Researcher: How does a nanobody grip a site where greasy side chains lie among positive charges, beside a strand with backbone groups free to hydrogen-bond? The target is a plasmid stabilization system protein from Microcystis.

Target sequence: MSKIIFSPSARLDLKQVNSYLATKNPQAARNLKEKIQQACKKLAKFLNLGRRRDELIPSLRSFPVEDYLIFYFPLENGIEIARVVSGYRDLDTMFDLD

Starting nanobody: QVQLQESGGGLVQAGGSLRLSCAASGHTSDIDIMGWFRQAPGKEREFVGAIRIRSGSTSYADSVKDRFTISRDNAKNTVYLEMNNLKPEDTAVYYCAADDGFFDFVDYPENYEYWGQGTQVTVSS

Co-folded model of the target and the binder:
């Protein structure tokens, strides 16, 4: 019943992260994919587990997986993944949103 | 660009069987998940089942898993939905969907990039 859906930007982020890692270490890319999947399942069950990021976008939350942050919105019956990005990037420029 | 074309819909009596086909064309090399969804009038589009193209692994909605079977013919870039013991509540437009399948969250129509036009299945009592 709990939804786990990905925005277009999140889908692009994940393709880029996977392409980067897969050329360097395919096992690390597969491991990261699995950890992100498990994190998404956990966040869909415990919607408020991630850190509030209202300073970026109202209702946005973040959750770390390895060197990456999963940004998501709680939904009535699940989550929508908004972005998946490196934890050390300048977040203000990444969320210069419409 | 991937195009999907469903076929095989029609009218069938309760208890009967029907096989739907979904032919994929275009740039299909990145596609690893193909799914079937259905939508009855006034209802939301619901998951029926999906197949992983490379592994052949399948999954089904609980309401159909004893009656429906998904199979593939990779040489023809086609997946099939075999529907047995059909019931009036199976009446819907059936849609084929496809995606690269990066994650295992295949139950949600929002996670599929490509869609067919749908084929009507009507099960009469």
């Amino acid at each position: 019943m709990s939804k786990i859906i990905f925005s277009p930007s999140a889908r692009l982020d994940l393709k880029q992260v996977n392409s980067y890692l897969a050329t360097k270490n395919p096992q690390a890319a597969r491991n990261l994919k699995e950890k992100i999947q498990q994190a998404c399942k956990k966040l869909a069950k415990f919607l408020n587990l991630g850190r509030r990021r209202d300073e970026l976008i109202p209702s946005l939350r973040s959750f770390p997986v390895e060197d990456y942050l999963i940004f998501y919105f709680p939904l009535e019956n699940g989550i929508e993944i908004a972005r998946v990005v490196s934890g050390y990037r300048d977040l203000d420029t990444m969320f210069d949103l419409d | 660009q991937v195009q999907l074309q469903e076929s095989g819909g029609g009218l069938v009596q309760a208890g009967g069987s029907l096989r739907l086909s979904c032919a994929a064309s275009g740039h299909t090399s990145d596609i690893d998940i193909m799914g079937w969804f259905r939508q009855a009038p006034g209802k939301e589009r619901e998951f029926v089942g999906a197949i992983r193209i490379r592994s052949g692994s399948t999954s089904y909605a609980d309401s159909v898993k004893d009656r429906f079977t998904i199979s593939r013919d990779n040489a023809k870039n086609t997946v099939y939905l075999e529907m047995n013991n059909l019931k009036p509540e199976d009446t819907a437009v059936y849609y084929c969907a496809a995606d690269d399948g990066f994650f295992d969250f295949v139950d949600y129509p929002e996670n599929y990039e490509y869609w067919g036009q749908g084929t009507q299945v009507t099960v009469s009592s």

Modeller: All structures and outcomes here are computed predictions, not measurements. The binder starts by using its CDR3 loop. Its Phe102, Phe103 and Phe105 cover nonpolar surface across the target's helices and strand, its Asn111 bonds to that strand, and its Asp99, Asp100 and Glu110 pair with target Arg11, Lys15 and Lys3, respectively. Each step makes swaps in the parent, meaning the best binder so far.

Researcher: Take F105D with Y108I. Binder Phe105 rests against target Ile4, Phe6, Gln37, Cys40 and Lys41, while binder Tyr108 lies along target Lys3 and Ile5 and bonds to the Ser2 backbone. What happens?

Modeller: The pair is predicted to be very harmful. No reliable binding arrangement emerges, plausibly because aspartate brings a charge onto a largely nonpolar patch.

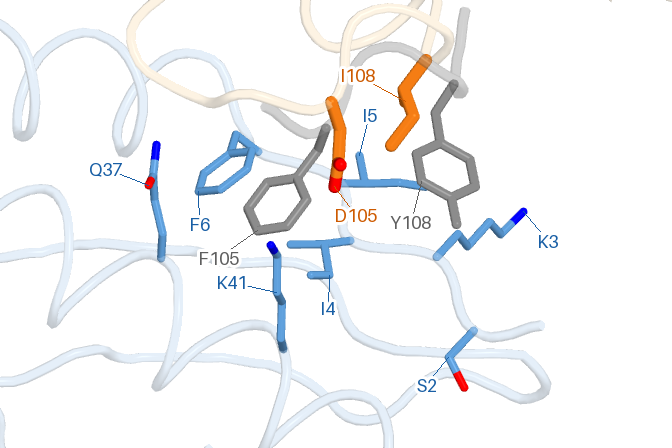
F105D and Y108I, with old side chains gray, new ones orange, and target residues including Lys3, Ile5 and Phe6 blue. The close-ups each come from a single predicted structure, whose polar contacts are dashed; a bond that most other predictions lack is treated as absent in the text.

Researcher: What about D104Q with F105Y? Binder Asp104 touches target Gln37, with a backbone hydrogen bond, and its neighbour Phe105 bridges the target's strand and helix.

Modeller: That is a far poorer predicted binder, with no dependable placement. Tyrosine adds only a hydroxyl, which may be costly to bury, but the glutamine could also be responsible.

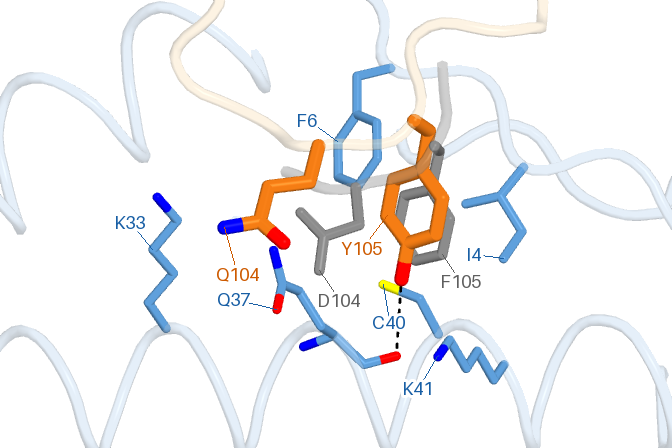
F105Y and D104Q beside target Phe6, Lys33, Gln37 and Cys40.

Researcher: And F102Y with F105D? Binder Phe102 contacts target Leu14, Asn18 and Lys33 on the helices, while binder Phe105 reaches target Phe6.

Modeller: It is far inferior by the score, and its position is uncertain. Aspartate at 105 is again a suspect, leaving the tyrosine's own effect unknown.

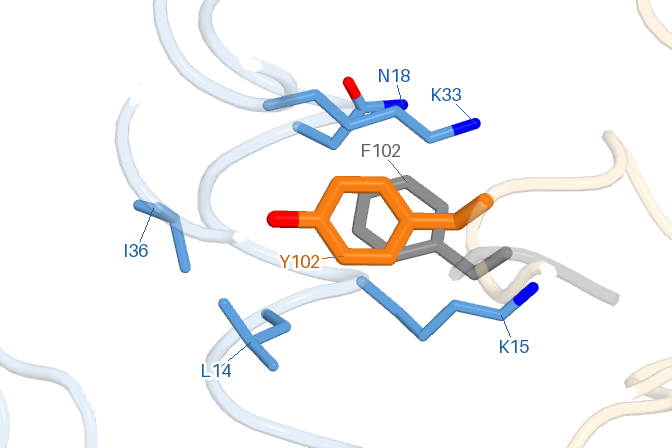
F102Y among target Leu14, Asn18 and Lys33.

Researcher: Next come F103N, Y108Q and N111Y. Binder Phe103 nestles among target Phe6, Leu14, Lys33, Ile36 and Gln37. Binder Tyr108 and Asn111 follow the strand, the latter bonding to the backbone of target Ile4 and Phe6.

Modeller: Together they are predicted to be severely harmful. No convincing complex forms, probably because nonpolar cover and strand bonding are disturbed at once.

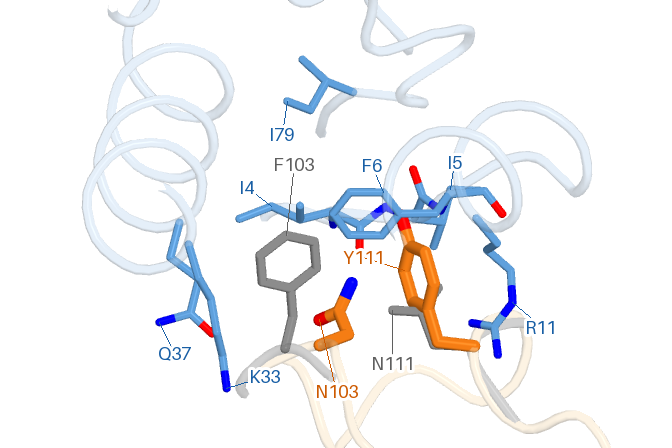
N111Y and F103N, overlaid on the parent's pose, near target Ile4, Phe6 and Gln37.

Researcher: Suppose F102Y accompanies N111K, changing the ring beside target Leu14 and the amide bonded to the strand.

Modeller: This makes a much poorer predicted binder, without a settled pose. Asparagine's amide both donates and accepts hydrogen bonds, whereas lysine's side chain only donates, so it may match the backbone badly.

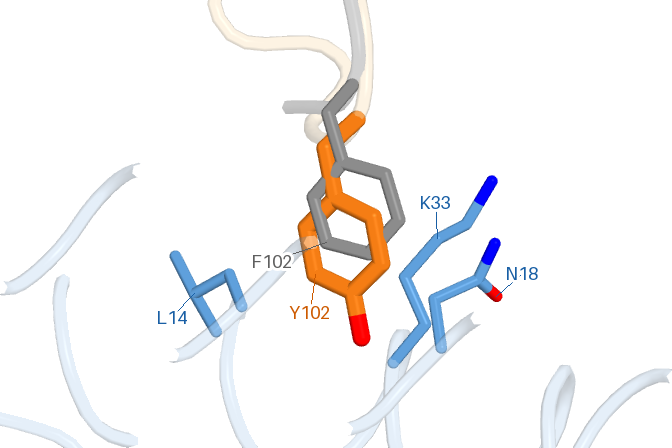
F102Y with target Leu14, Asn18 and Lys33.

Researcher: How do F102W and F103L fare? Both old rings touch target Leu14 and Lys33, and binder Phe103 also reaches target Phe6.

Modeller: They are predicted to be helpful, and both enter the parent. Binder Trp102 keeps the old contacts and adds a hydrogen bond to target Asn18, while the smaller Leu103 still meets target Phe6, Leu14 and Gln37. Binder Glu113 gains a salt bridge to target Lys15, though binder Asn111 loses a backbone bond to target Arg11. Tryptophan's broad ring and NH may suit a greasy patch with a polar rim, but the credit cannot be divided.

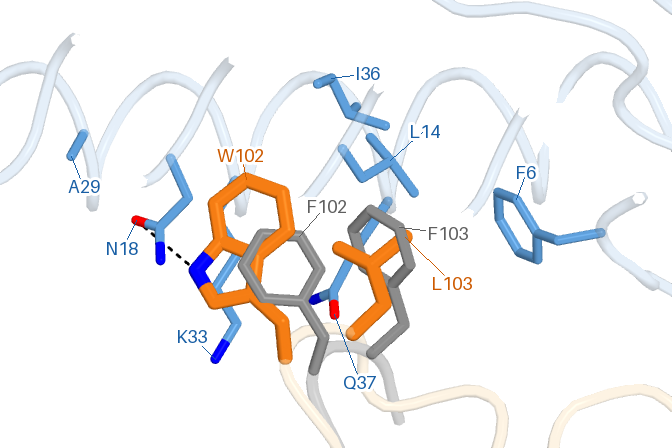
F102W and F103L amid target Phe6, Leu14, Asn18 and Lys33.

Researcher: From that parent, consider D99Y with F105L. Binder Asp99 now only grazes target Arg11, and binder Phe105 retains its patch between strand and helix.

Modeller: By the score, this is greatly inferior. Binder Tyr99 finds no lasting partner, and Leu105 loses target Ile4 and Cys40. Binder Asn111 also loses its bond to target Ile4. Leucine may be too small to fill the ring's place.

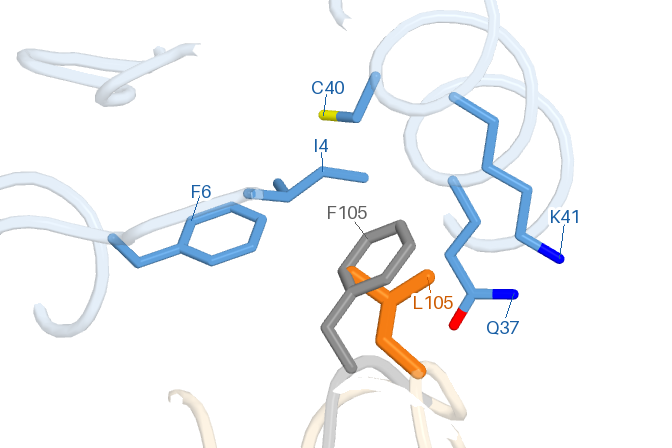
F105L facing target Ile4, Phe6, Gln37, Cys40 and Lys41.

Researcher: What of E110D with N111T? Binder Glu110 leans on target Ile5, next to the strand bonds of binder Asn111.

Modeller: The result is a far poorer predicted binder. Its Asp110 still touches target Ile5. Its Thr111 meets target Phe6 and makes a backbone bond with Arg11, but the strand bonds vanish, suggesting that threonine cannot reproduce the amide's reach and geometry.

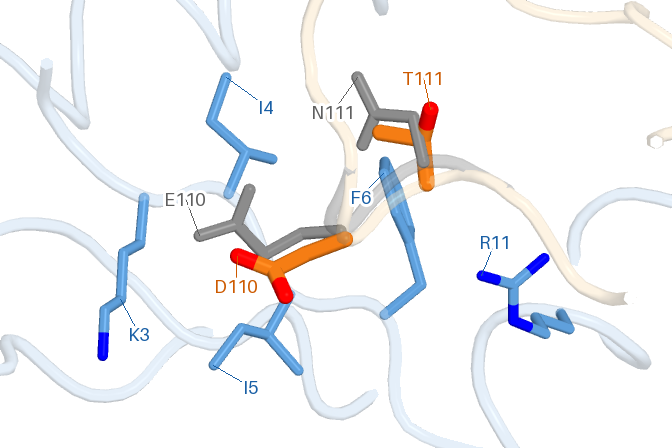
E110D and N111T near target Ile4, Ile5 and Phe6, with the parent overlaid on the new pose.

Researcher: Now W102E, L103K and N111K, replacing the binder's contacts around target Leu14 along with its strand-bonding amide?

Modeller: Those are predicted to be highly harmful. The binder cannot be placed reliably. Charged groups are costly to strip of water, and this nonpolar surface probably offers little compensation.

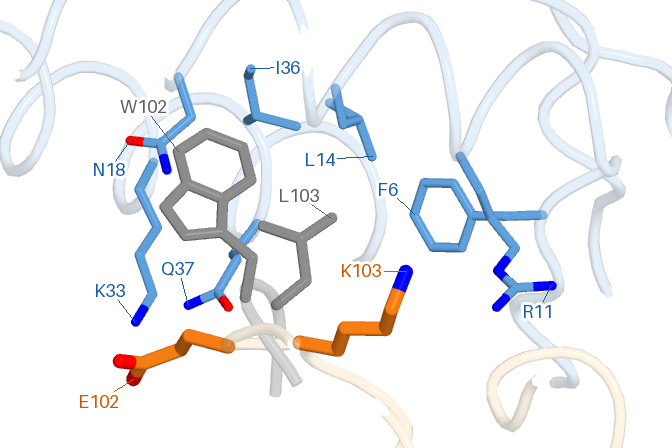
L103K and W102E, overlaid on the parent's pose, near target Phe6, Leu14 and Lys33.

Researcher: Another step combines W102K, D104Q and Y108I. The old residues hydrogen-bond to target Asn18, Gln37 and the Ser2 backbone, respectively.

Modeller: It is much inferior by the score and yields no trustworthy pose. One possible cause is trading a broad ring for a positive charge beside target Lys33.

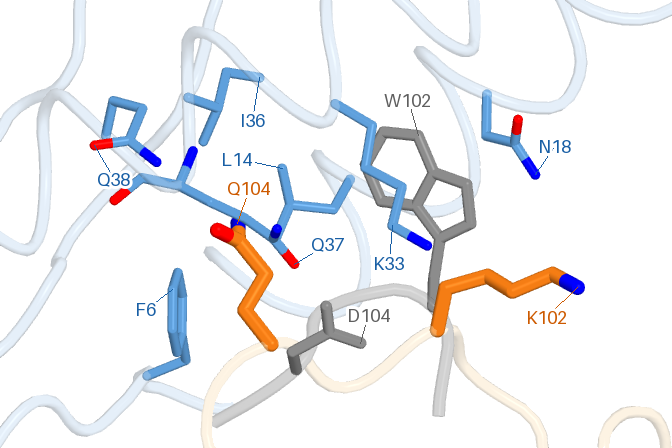
W102K and D104Q, superposed on the parent's pose, by target Asn18, Lys33 and Gln37.

Researcher: And F105L with E113D? Binder Phe105 spans target Ile4 and Cys40, and binder Glu113 pairs with target Lys15.

Modeller: The combination is predicted to be very harmful, leaving the docking unresolved. Both swaps keep their chemical class but shorten the side chain, so reach may matter.

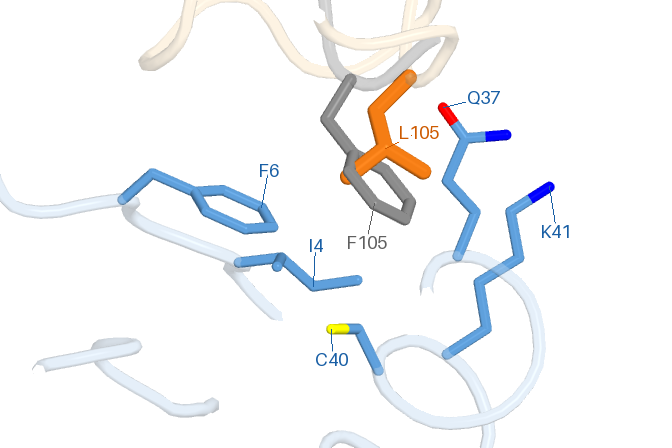
F105L beside target Ile4, Phe6 and Cys40.

Researcher: How about L103D with Y112D? Binder Leu103 touches target Phe6, Leu14 and Gln37, while binder Tyr112 just brushes target Arg11.

Modeller: That gives a much poorer predicted binder with no clear placement. Despite the target's nearby positive charges, the immediate surroundings of position 103 are probably too greasy for aspartate.

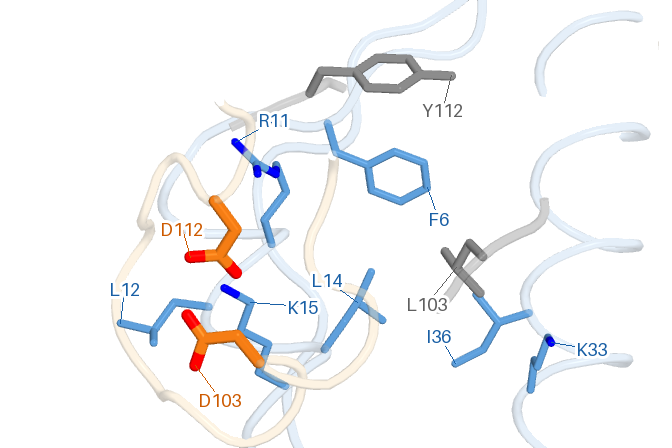
L103D and Y112D, overlaid on the parent's pose, near target Phe6, Arg11 and Leu14.

Researcher: Take I53L, D100Y and E110R. Binder Ile53, in CDR2, has no consistent contact, Asp100 skims target Lys15, and binder Glu110 touches target Ile5.

Modeller: This design is superior by the score and becomes the parent. Binder Tyr100 lies against target Lys15 and hydrogen-bonds to Asn18. Binder Arg110 keeps target Ile5, adding a backbone bond with Arg11 and a salt bridge with Glu80. Binder Asp30 replaces Glu113 as the partner of target Lys15, while binder Arg52 comes near the like charge of target Lys33. Since binder Leu53 stays unengaged, the other swaps seem likelier contributors, though neither is isolated.

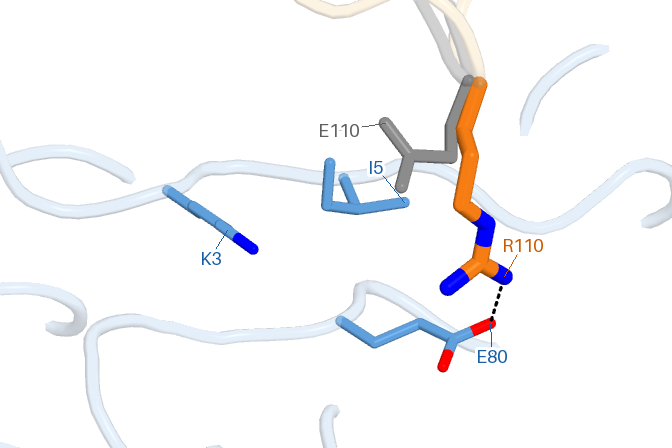
E110R with target Lys3, Ile5 and Glu80.

Researcher: What follows from D107Y with Y108E? Binder Asp107 has no regular partner, while Tyr108 bonds to the target's Ser2 backbone and covers its Lys3, Ile4 and Ile5.

Modeller: It is a better predicted binder, so both swaps carry forward. Binder Tyr107 makes no lasting contact, and Glu108 keeps only target Ile5. Binder Tyr100 settles against target Asn18, but binder Arg110 loses its salt bridge and approaches target Lys3. These contacts do not readily explain the gain.

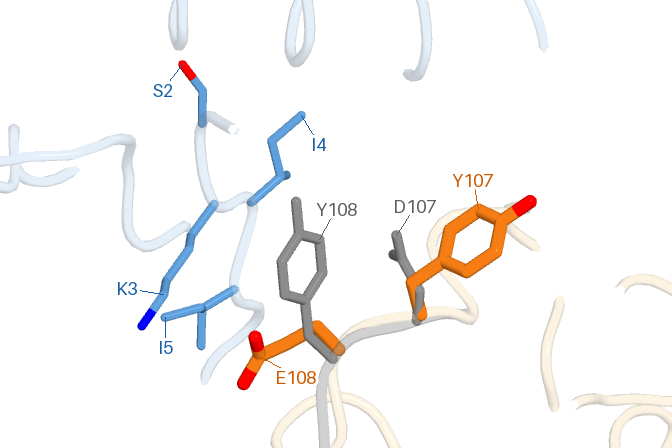
Y108E and D107Y along target Ser2, Lys3, Ile4 and Ile5.

Researcher: Then Y100W with D104S? Binder Tyr100 engages target Lys15 and Asn18. Binder Asp104 now forms a salt bridge with target Lys33 besides bonding to Gln37.

Modeller: These are predicted to be strongly harmful. Binder Trp100 touches target Leu14, Lys15 and Asn18 without the hydrogen bond. Binder Ser104 still bonds to target Gln37, but the salt bridge goes, and binder Asp30 cedes target Lys15 to binder Glu113. The lost polar pairings may outweigh the added surface.

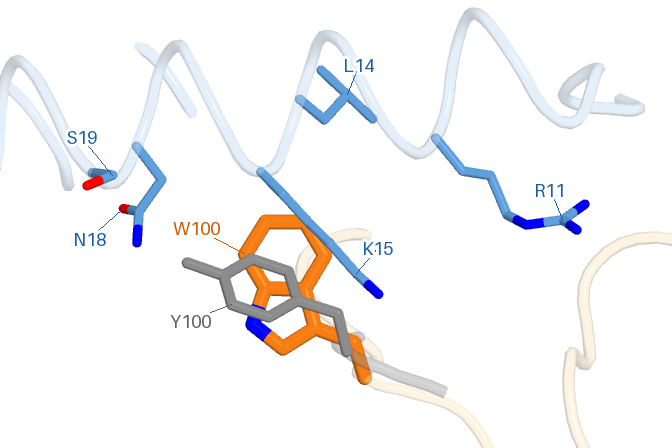
Y100W against target Leu14, Lys15 and Asn18.

Researcher: Consider Y100Q with E108W, replacing the ring on target Lys15 and Asn18 and the glutamate on target Ile5.

Modeller: The variant is far inferior by the score. Its Gln100 hardly reaches target Lys15. Its Trp108 covers target Lys3 and Ile5, and its Arg110 regains target Glu80, but these gains apparently cannot offset the lost helix contacts.

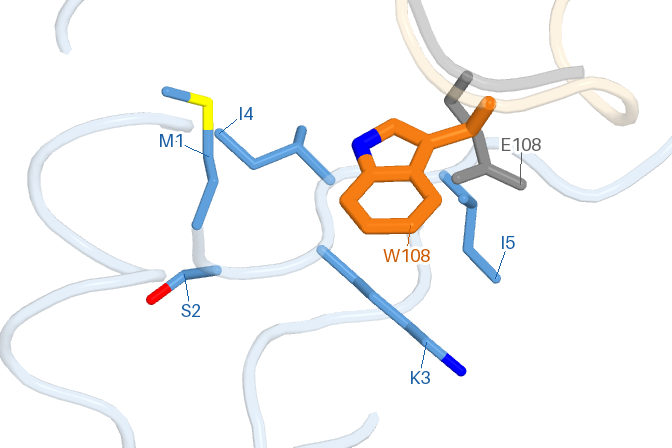
E108W near target Met1, Lys3 and Ile5.

Researcher: What about D30K with Y100N? Binder Asp30, in CDR1, pairs with target Lys15, which binder Tyr100 also touches.

Modeller: A much poorer predicted binder results. Its Lys30 has no stable contact, its Asn100 scarcely meets target Lys15, and its Trp102 and Leu103 lose some helix contacts. Charge repulsion and the missing ring could both contribute.

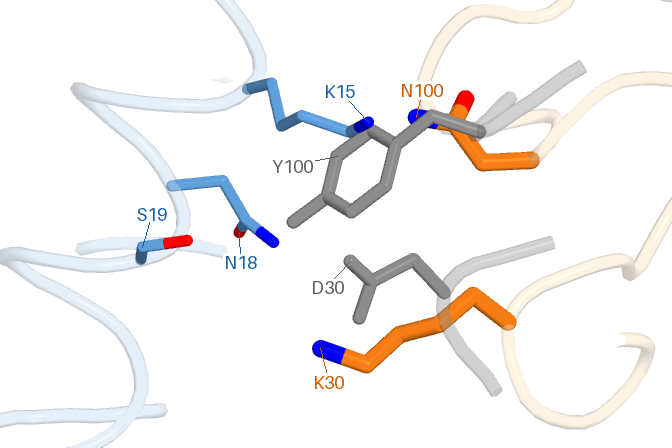
Y100N and D30K beside target Lys15, Asn18 and Ser19.

Researcher: And D104N with N111R? The aspartate holds target Lys33 and Gln37, and the asparagine holds the backbone of target Ile4 and Phe6.

Modeller: This step is predicted to be very harmful, with no credible arrangement. Neutralizing position 104 would remove its salt bridge, and arginine is probably too long to preserve the strand bonds.

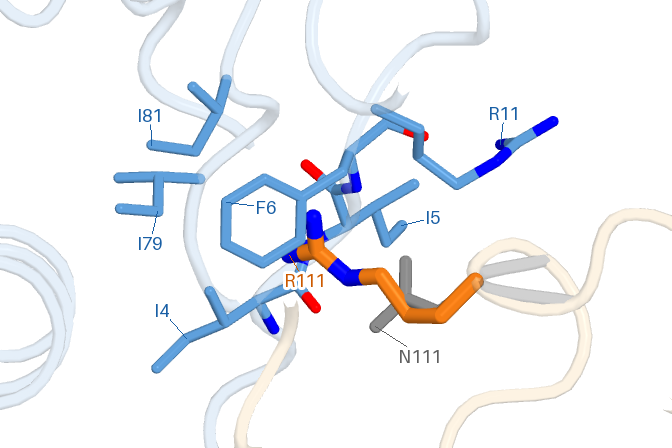
N111R, overlaid on the parent's pose, near target Ile4, Phe6 and Arg11.

Researcher: How do Y100K and R110I fare? Binder Tyr100 covers target Lys15 and Asn18. Binder Arg110 touches target Ile5 and makes a backbone bond with Arg11, close to the positive Lys3.

Modeller: The design is greatly inferior by the score, and its pose is undetermined. Lysine at 100 may repel target Lys15, while isoleucine's share remains unclear.

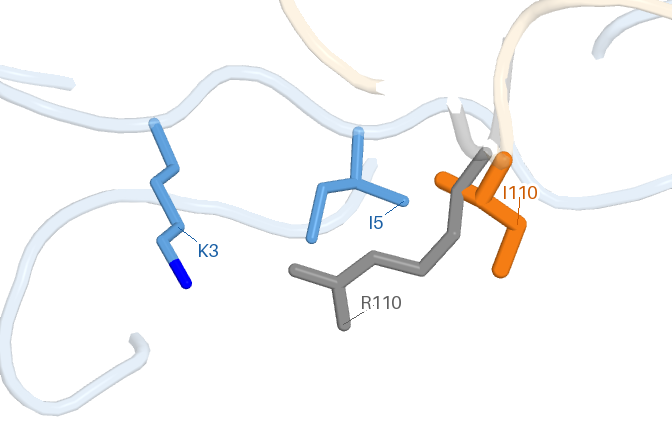
R110I next to target Lys3 and Ile5.

Researcher: Which design is best overall?

Modeller: The parent carrying I53L, D100Y, F102W, F103L, D107Y, Y108E and E110R. It is a far better predicted binder than the start, with a confidently modelled interface.

Final sequence: QVQLQESGGGLVQAGGSLRLSCAASGHTSDIDIMGWFRQAPGKEREFVGAIRLRSGSTSYADSVKDRFTISRDNAKNTVYLEMNNLKPEDTAVYYCAADYGWLDFVYEPRNYEYWGQGTQVTVSS

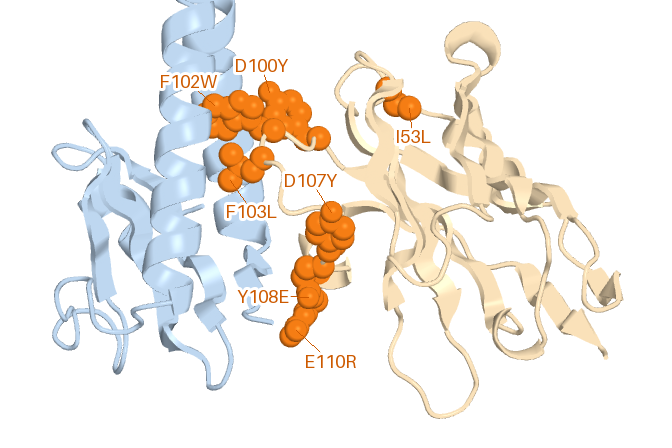
The whole final complex, with the target pale blue, the binder pale orange, and side chains that differ from the start as orange spheres.

Researcher: So what does this target want from a binder?

Modeller: The swaps came in groups, so preferences at single positions are inferences. The predictions favor a nonpolar core in CDR3: tryptophan at 102 against the helices, leucine at 103 by target Phe6 and Leu14, and phenylalanine at 105 between strand and helix.

Around that core they favor well-matched polar partners: binder Asn111 for the strand backbone, binder Asp104 for target Lys33 and Gln37, binder Tyr100 for target Lys15 and Asn18, and binder Asp30 and Asp99 for target Lys15 and Arg11. Binder positions 108 and 110 seem more flexible, accepting glutamate and arginine while still touching target Ile5.

They disfavor charges in the core, a smaller or more polar residue at 105, replacing the binder's Asn111, Asp104 or Tyr100, and lysines facing target Lys15.